A nanobody on a restriction endonuclease: reading the interface one mutation at a time

Our target is a Bsp6I family type II restriction endonuclease from Gammaproteobacteria, possibly one domain of it, with this sequence: MTIANQLNNDDLRHILTAYHHWKILNQTLKKFASRTVNFPEAISEALVCYQLGYIWHNKVKIKTVGDATTLDGKLVEIKATSNFNSDLTSFSPDTKFDILIFARLNLVENKLYLYDLNLNFSQFQQLKVNNTQTILQQQQNGRRPRLRIIETMIIPNNLQPVAVMDLQNLANSLNVNLTQI
Our binder is a nanobody, a single-domain antibody of 126 residues, and it starts here: QVQLQESGGGLVQAGGSLTLSCAVSGLTFLNNTTGWFRQAPGKEREFVAAIKGLGGSTYYTDSVKGRFTISRDNAKNTVFLQMNSLKPEDTAVYYCAAADVVEYGRYDRPDAYDYWGQGTQVTVSS

Modelled complex:
């Protein structure tokens, strides 16, 4: 019913253009600084929603909890890292979801690995953030839980991605030119 | 107009192999999802396998996992289903289906696909 609300190939051109500009921004900053700009949520969420067919809340201006919605109304939370080997991923105290997607960017390959963590919200809330507290306990106290998703969920469980986006090949196929700023 | 044309069906003995092809015309999007479904006499159409475009993520129903392989040749706009170790219960009409975007978790749903081929018969004799 809502194919018109999903991201299309014209949107993907703009998302990939933004991705390339973000990489150029960081290349420029590295010429004189050690600090760079983190992988922007607007880019990572859009890429995930394009690939997995979710309705991105920022595209359709939905003012609700979560980042995206499935076609049958399930809430999707999207987290991302541009450090392929390790993460420290934070969640708001108000985080709710039915589906949790983790996007893991390999900058060397220009590939985005997408993981469905296969957690319902109740299972997520029971995860320990330290020796004494669960995510639920931190949320009830208004704190921001933080998890190391790569080292505690992906690697130990040999979790396979549900999709791998080759961002360079997508850009080539859509005639996105990195040399035009 | 989008058209899907299956080929490669036929009669084969149990334990044999067949390769089905789905030629796709009229679609220009590289990240389309293409799937195979099958329908045996007196049964509902069931999901077999699907492949996403660039990146090549594949999905299979449990009964064919390890025996069937879906693949894609983007230069030929063709999707293949390699069927090995065929069993009589694999006998069905096989349909190719495609859509521009299929939501994750809906690959096994016929209503997620916008375009359908005419079907090709696969018969596995005992």

Residues are numbered straight along each chain as shown, not by an antibody scheme. Everything that follows, structures and binding effects alike, is computed; nothing has been measured in a laboratory.

The site is a patchwork. The target offers helix residues N9, L12, Y50, Q51 and L52, another helical stretch from N169 to L174, strand residues T70, D116 and V162 to V164, and loops that include L7, N8, G53, Y54, L71 and D72. So there are greasy patches, exposed backbone, and two acids, D72 and D116.

In the starting model, the binder's first loop places L30 against the target's S173 and N31 against Y50. In the second loop, K52 hydrogen-bonds to the backbone of Q51 and L54 rests on L170. The third loop does the most. Its E103 lies over G53, Y54, T70 and L71 and bonds to the backbone of L71, though it sits near the like-charged D72. Its Y104 packs among L52, D116 and V162, bonds to D116, and pairs backbone to backbone with L52. Its R106 rests on L71.

Each round changes the best design so far, which I call the reference. As we go, try to guess each outcome before I give it.

The first round is T to I at position 58, at the edge of the second loop. T58 has no lasting contact with the target. The mutation is expected to enhance affinity, so I58 enters the reference. The isoleucine touches nothing on the target either. What changes is nearby: the backbones of L30 and N31 now bond to the target's N9 and Y50, and S57 bonds to Q51, while L54 leaves L170. Any benefit is therefore indirect, and the contacts don't show how it arises.

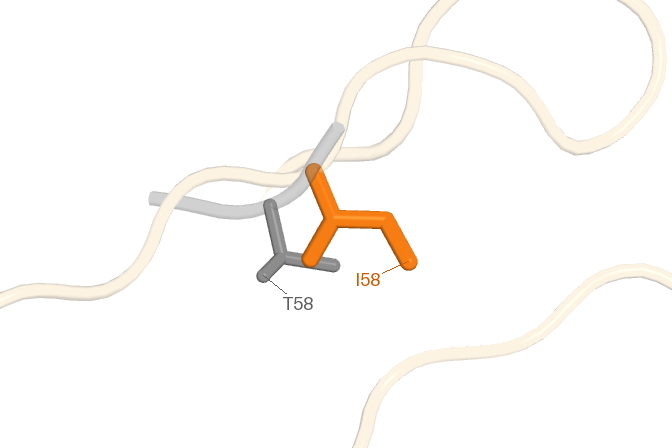
T58I in close-up, with the old side chain gray and the new one orange; no target residue, which would be blue, is close enough to be drawn. The close-ups each come from a single predicted structure, whose polar contacts are dashed; a bond that most other predictions lack is treated as absent in the text.

Next, R to H at position 106, in the third loop. R106 packs on the target's L71, with the acidic D72 close by. The mutation is predicted to be severely damaging, and the reference stays as it is. The model finds no placement it trusts, so there are no new contacts to read. Histidine is shorter than arginine and less reliably charged, which may suit a spot beside an acid less well.

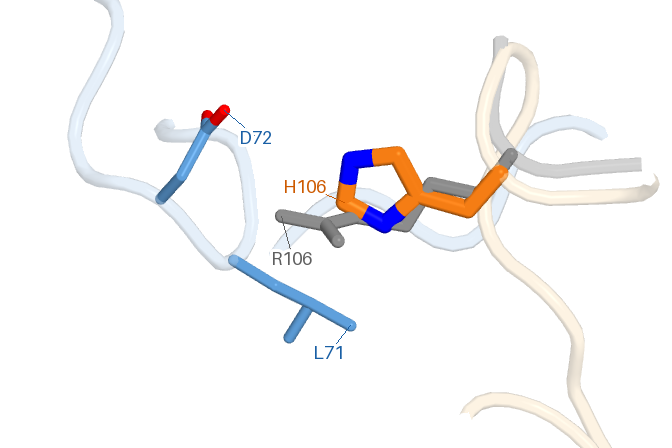
R106H in close-up, with the target's L71 and D72.

The third round keeps that R to H at position 106 and adds F to N at position 29, in the first loop. F29 packs on the target's N8; R106, as before, on L71. Together the two are predicted to be tolerated, with affinity about level with the reference, which doesn't change. N29 now bonds to Y50 and H106 to D72, while the binder's R109 forms a salt bridge with D72 and L54 returns to L170. S57 loses its bond to Q51, and V101 its packing on I3. New polar contacts may be paying for lost ones, but the pair can't tell us which mutation matters more.

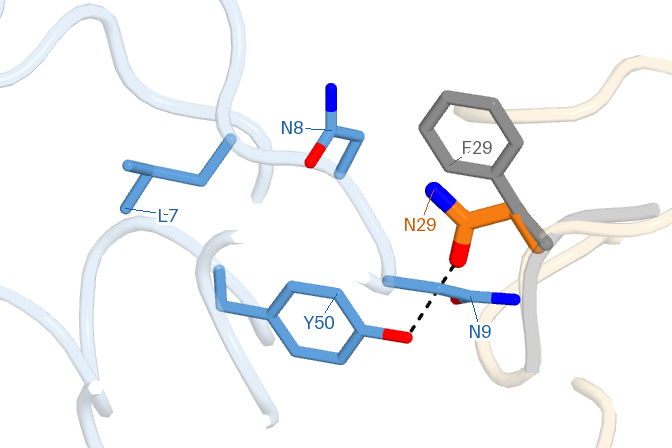
F29N in close-up, with the target's L7, N8, N9 and Y50.

Now position 29 alone, F to V. The residue being replaced is the same phenylalanine, resting on N8. This one is expected to reduce affinity sharply, and the reference holds. Again no reliable pose emerges. Valine has neither the breadth of an aromatic ring nor a polar group to offer the asparagines and backbone here, and that may be the trouble.

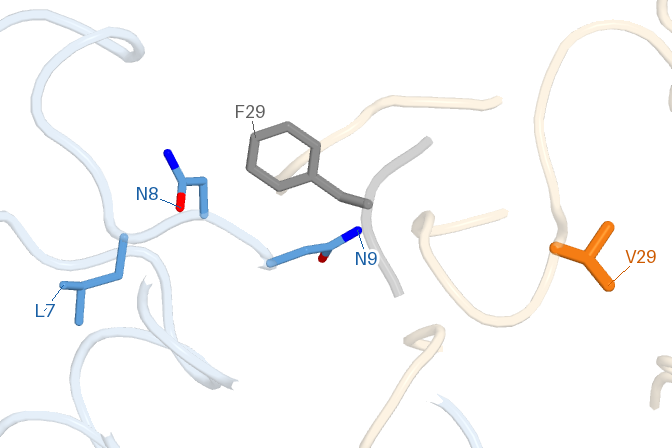
F29V in close-up, laid onto the earlier design's pose, with the target's L7, N8 and N9.

Round five is T to V at position 33, further along the first loop. T33 makes no lasting contact with the target. The swap is predicted to be damaging, though not drastically, and it isn't kept. V33 makes no contact of its own. Elsewhere L54 returns to L170, while S57 lets go of Q51. That is one contact gained and one lost, which doesn't really explain the drop.

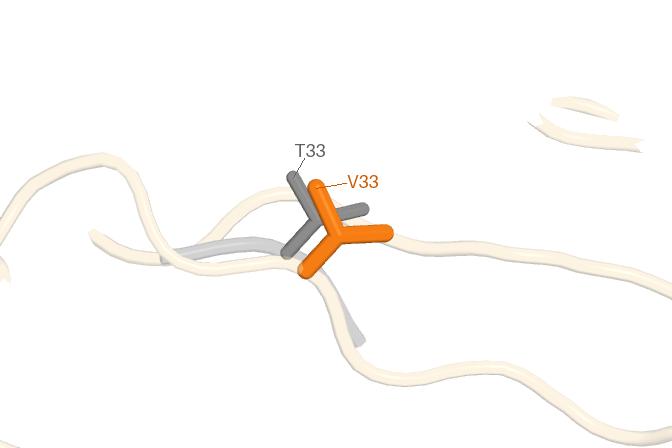
T33V in close-up; no target residue is close enough to be drawn.

Round six pairs F to L at position 29 with R to E at position 106. The old residues are the phenylalanine on N8 and the arginine on L71. The prediction is a large loss of affinity, so the reference is unchanged. With no dependable pose, we can only reason from chemistry: leucine brings no polar group to position 29, and glutamate puts a negative charge near D72. Either could hurt, and this round doesn't separate them.

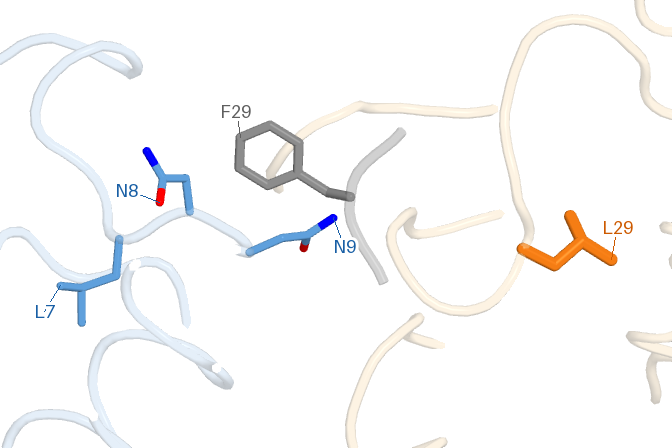
F29L in close-up, laid onto the earlier design's pose, with the target's L7, N8 and N9.

We stay in the third loop for E to F at position 103. E103 packs against the target's Y54, T70 and L71, and its side chain bonds to the backbone of L71. Replacing it is predicted to be highly damaging, and the reference stands. The model can't settle the variant at the site. Phenylalanine could still offer greasy surface, but its side chain can't hydrogen-bond to that backbone, which is probably a good part of the cost.

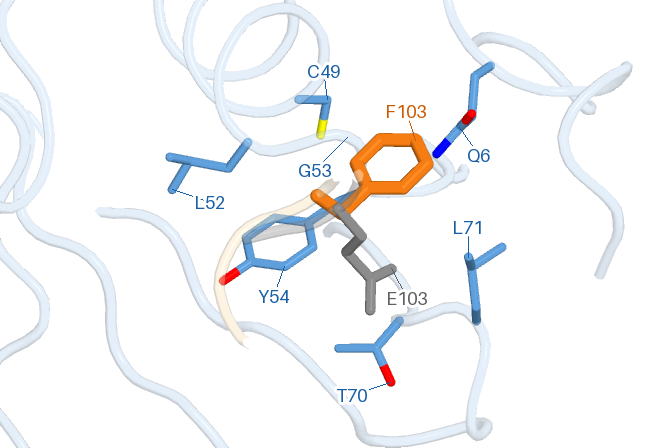
E103F in close-up, laid onto the earlier design's pose, with the target's Q6, C49, L52, G53, Y54, T70 and L71.

Back to the first loop, with N to D at position 31. N31 is busy: its side chain bonds to the backbone of Y50 and Q51 and packs on both residues, and its own backbone bonds to Y50. The mutation is expected to reduce affinity, and it is set aside. D31 keeps only a slight touch on N9 and Y50. The backbone bonds from T28 and L30 to N9 go too, as does K52's bond to the backbone of Q51, though K52 now packs on Q51 and L54 on L170. The side chains are almost the same size, so the likely culprit is trading a neutral amide for a negative charge.

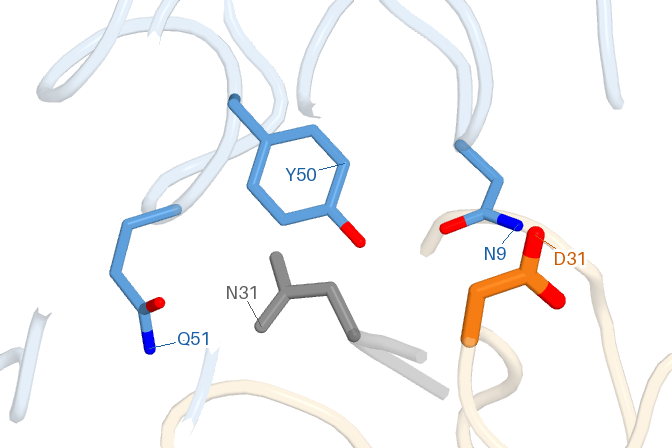
N31D in close-up, with the target's N9, Y50 and Q51.

Position 29 returns, this time F to S, again giving up the packing on N8. This is predicted to be tolerated, roughly matching the reference, and so it isn't carried forward. S29 only grazes N9 and Y50. L54 regains L170, while S57 loses Q51 and V101 loses I3. A small polar residue may simply sit more comfortably than a small greasy one beside these polar neighbors.

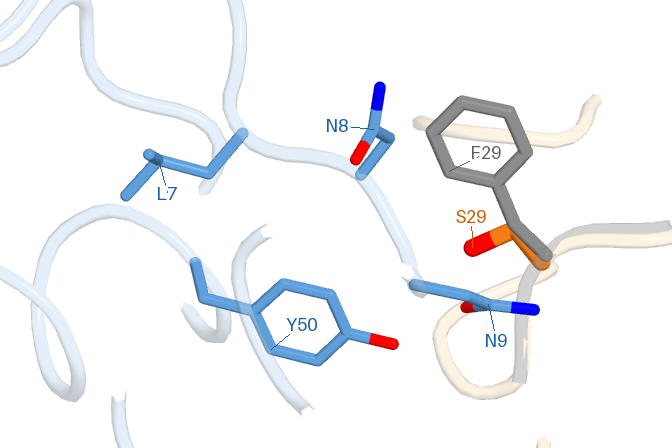
F29S in close-up, with the target's L7, N8, N9 and Y50.

The next round is V to L at position 101, early in the third loop. V101 packs on the target's I3 and Q6. The outcome is a steep predicted loss, and valine stays. The model offers no trustworthy pose. Both side chains are greasy, so the difference is mainly size and shape; perhaps there is no room for the larger one.

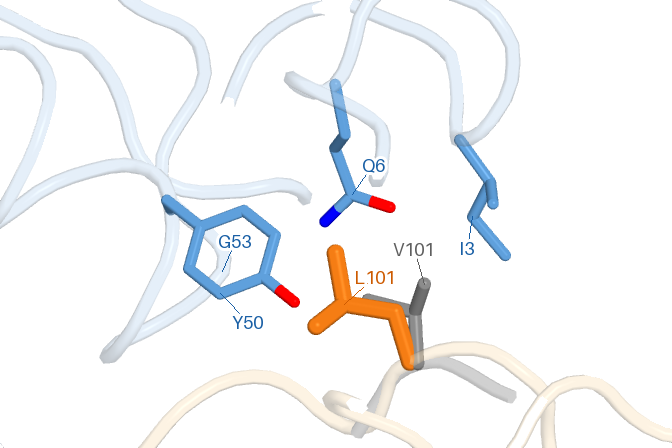
V101L in close-up, with the target's I3, Q6, Y50 and G53.

Position 29 once more, F to R, replacing the ring that rests on N8. Affinity is expected to improve, and R29 joins the reference beside I58. The arginine side chain bonds to the backbone of L7 and of Y50 and also packs on Y50. N31 now bonds to Q51 but gives up its side-chain bond to the backbone of Y50; L54 regains L170; S57 loses Q51 and V101 loses I3. A long side chain that is also polar probably suits this spot because it can pack and hydrogen-bond at once.

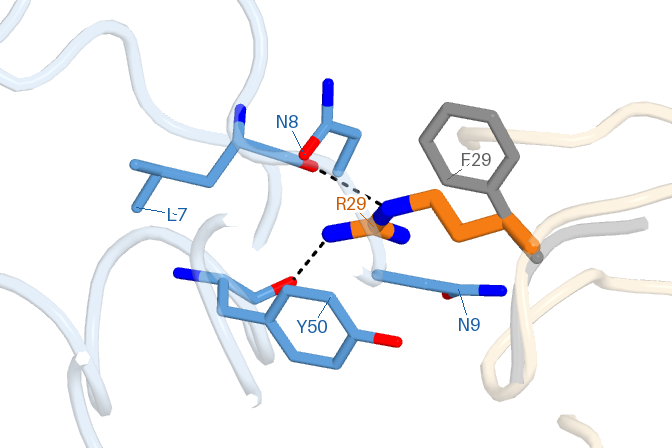
F29R in close-up, with the target's L7, N8, N9 and Y50.

Next is Y to S at position 104. Y104 packs among L52, D116 and V162, bonds to D116, and pairs with L52 through its backbone. The mutation is predicted to be severely damaging, so Y104 remains. No confident placement survives. Serine keeps a hydroxyl but loses the whole aromatic ring, and with it most of the surface that could fill this space, which is the likely cost.

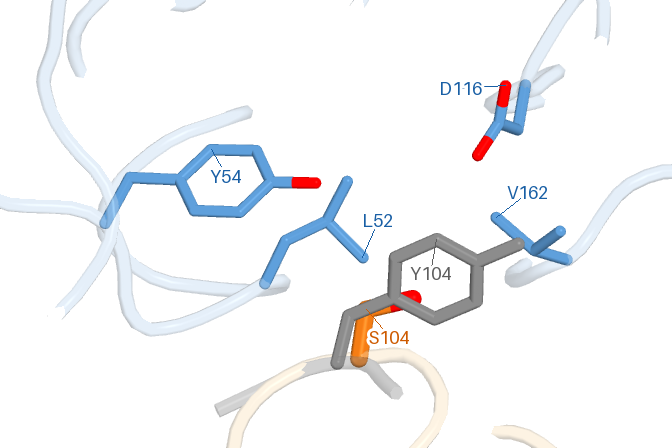
Y104S in close-up, with the target's L52, Y54, D116 and V162.

Now two mutations in the second loop: K to S at position 52 and L to F at position 54. In the current reference K52 makes only slight contact with Q51, while L54 packs on L170. The pair is predicted to be advantageous, and both enter the reference. S52 touches Q51 as lightly as the lysine did. F54 spreads over N169, L170 and S173, L30 also reaches L170, and G56 pairs backbone to backbone with V164. The broader aromatic ring is a plausible source of the gain, but the two were never tried apart.

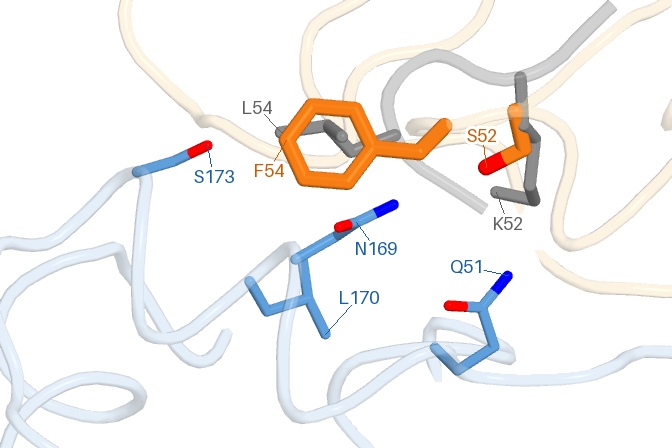
L54F and K52S in close-up, with the target's Q51, N169, L170 and S173.

Round fourteen is P to L at position 110, late in the third loop. P110 has no lasting contact with the target. The change is predicted to be neutral, and the reference keeps its proline. L110 makes no contact either, and nothing else at the interface shifts, which fits a position that plays little direct part in binding.

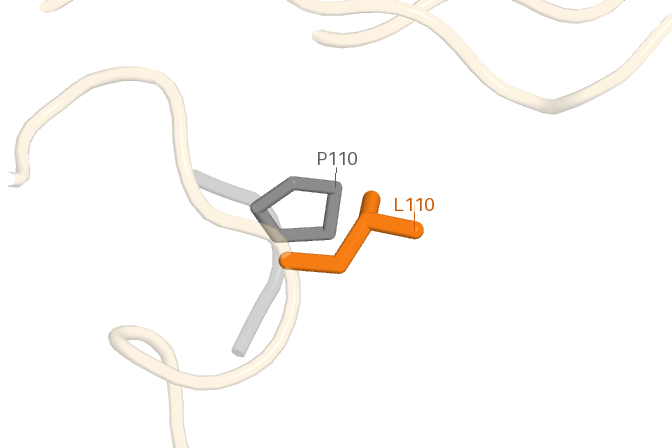
P110L in close-up; no target residue is close enough to be drawn.

Round fifteen is T to V at position 33 again, now in a reference that carries R29, S52, F54 and I58. T33 still touches nothing on the target. This time the mutation is expected to enhance affinity, and it is kept. V33 makes no contact itself, but L30 now packs on N9 rather than L170, and S52 bonds to Q51, while S57 loses its bond to the backbone of V162. The same swap looked harmful earlier, so its effect seems to depend on the surrounding loops; the contacts don't say why.

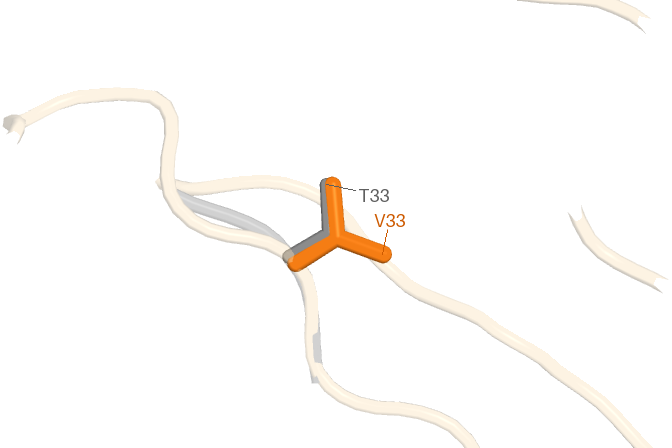
T33V in close-up, in the later design; no target residue is close enough to be drawn.

That last design is the best of the series, and it is predicted to bind far more strongly than the start. It carries F29R, T33V, K52S, L54F and T58I: QVQLQESGGGLVQAGGSLTLSCAVSGLTRLNNVTGWFRQAPGKEREFVAAISGFGGSIYYTDSVKGRFTISRDNAKNTVFLQMNSLKPEDTAVYYCAAADVVEYGRYDRPDAYDYWGQGTQVTVSS

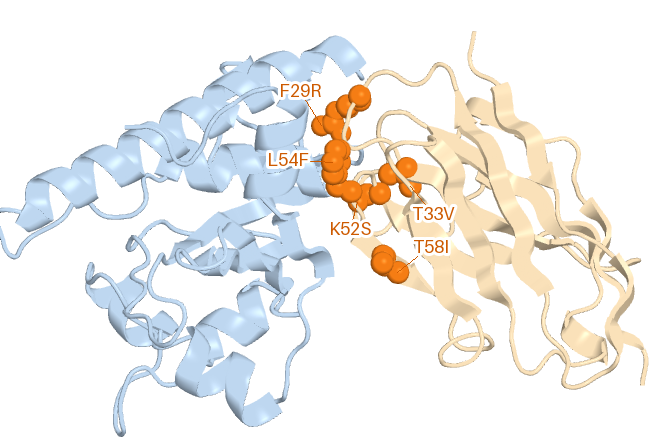
The whole final complex, with the target pale blue, the binder pale orange, and the side chains that differ from the start shown as orange spheres.

So what does this target want from a binder? The predictions favor a third loop that keeps its anchors. Position 104 needs a large aromatic that can also hydrogen-bond, like the tyrosine that fills the space among L52, D116 and V162. Position 103 needs a side chain that can bond to the backbone of L71, as glutamate does even with D72 nearby; a purely greasy ring is a poor substitute. Position 101 wants something compact and greasy, and even leucine looks like too much. At 106, arginine is the safe choice: histidine fares badly alone and is tolerated only alongside N29, while glutamate was seen only in a failing pair.

In the first loop, position 31 wants a neutral amide, facing Y50 and Q51; avoid a negative charge there. Position 29 favors a long, polar, positively charged side chain that reaches the backbone of L7 and Y50. Serine is tolerated, as is asparagine in its one paired test. Valine is a poor choice, and leucine is suspect, though it was tested only with a second change.

In the second loop, a broad aromatic at 54 looks well suited to N169, L170 and S173, with serine at 52 beside Q51, but that advice holds for the pair rather than for either one alone.

Last, residues that never touch the target can still matter. Isoleucine at 58 is favored, position 110 seems indifferent, and valine at 33 goes from harmful to helpful as its surroundings change. A mutation like that is worth testing again once the loops around it have moved on.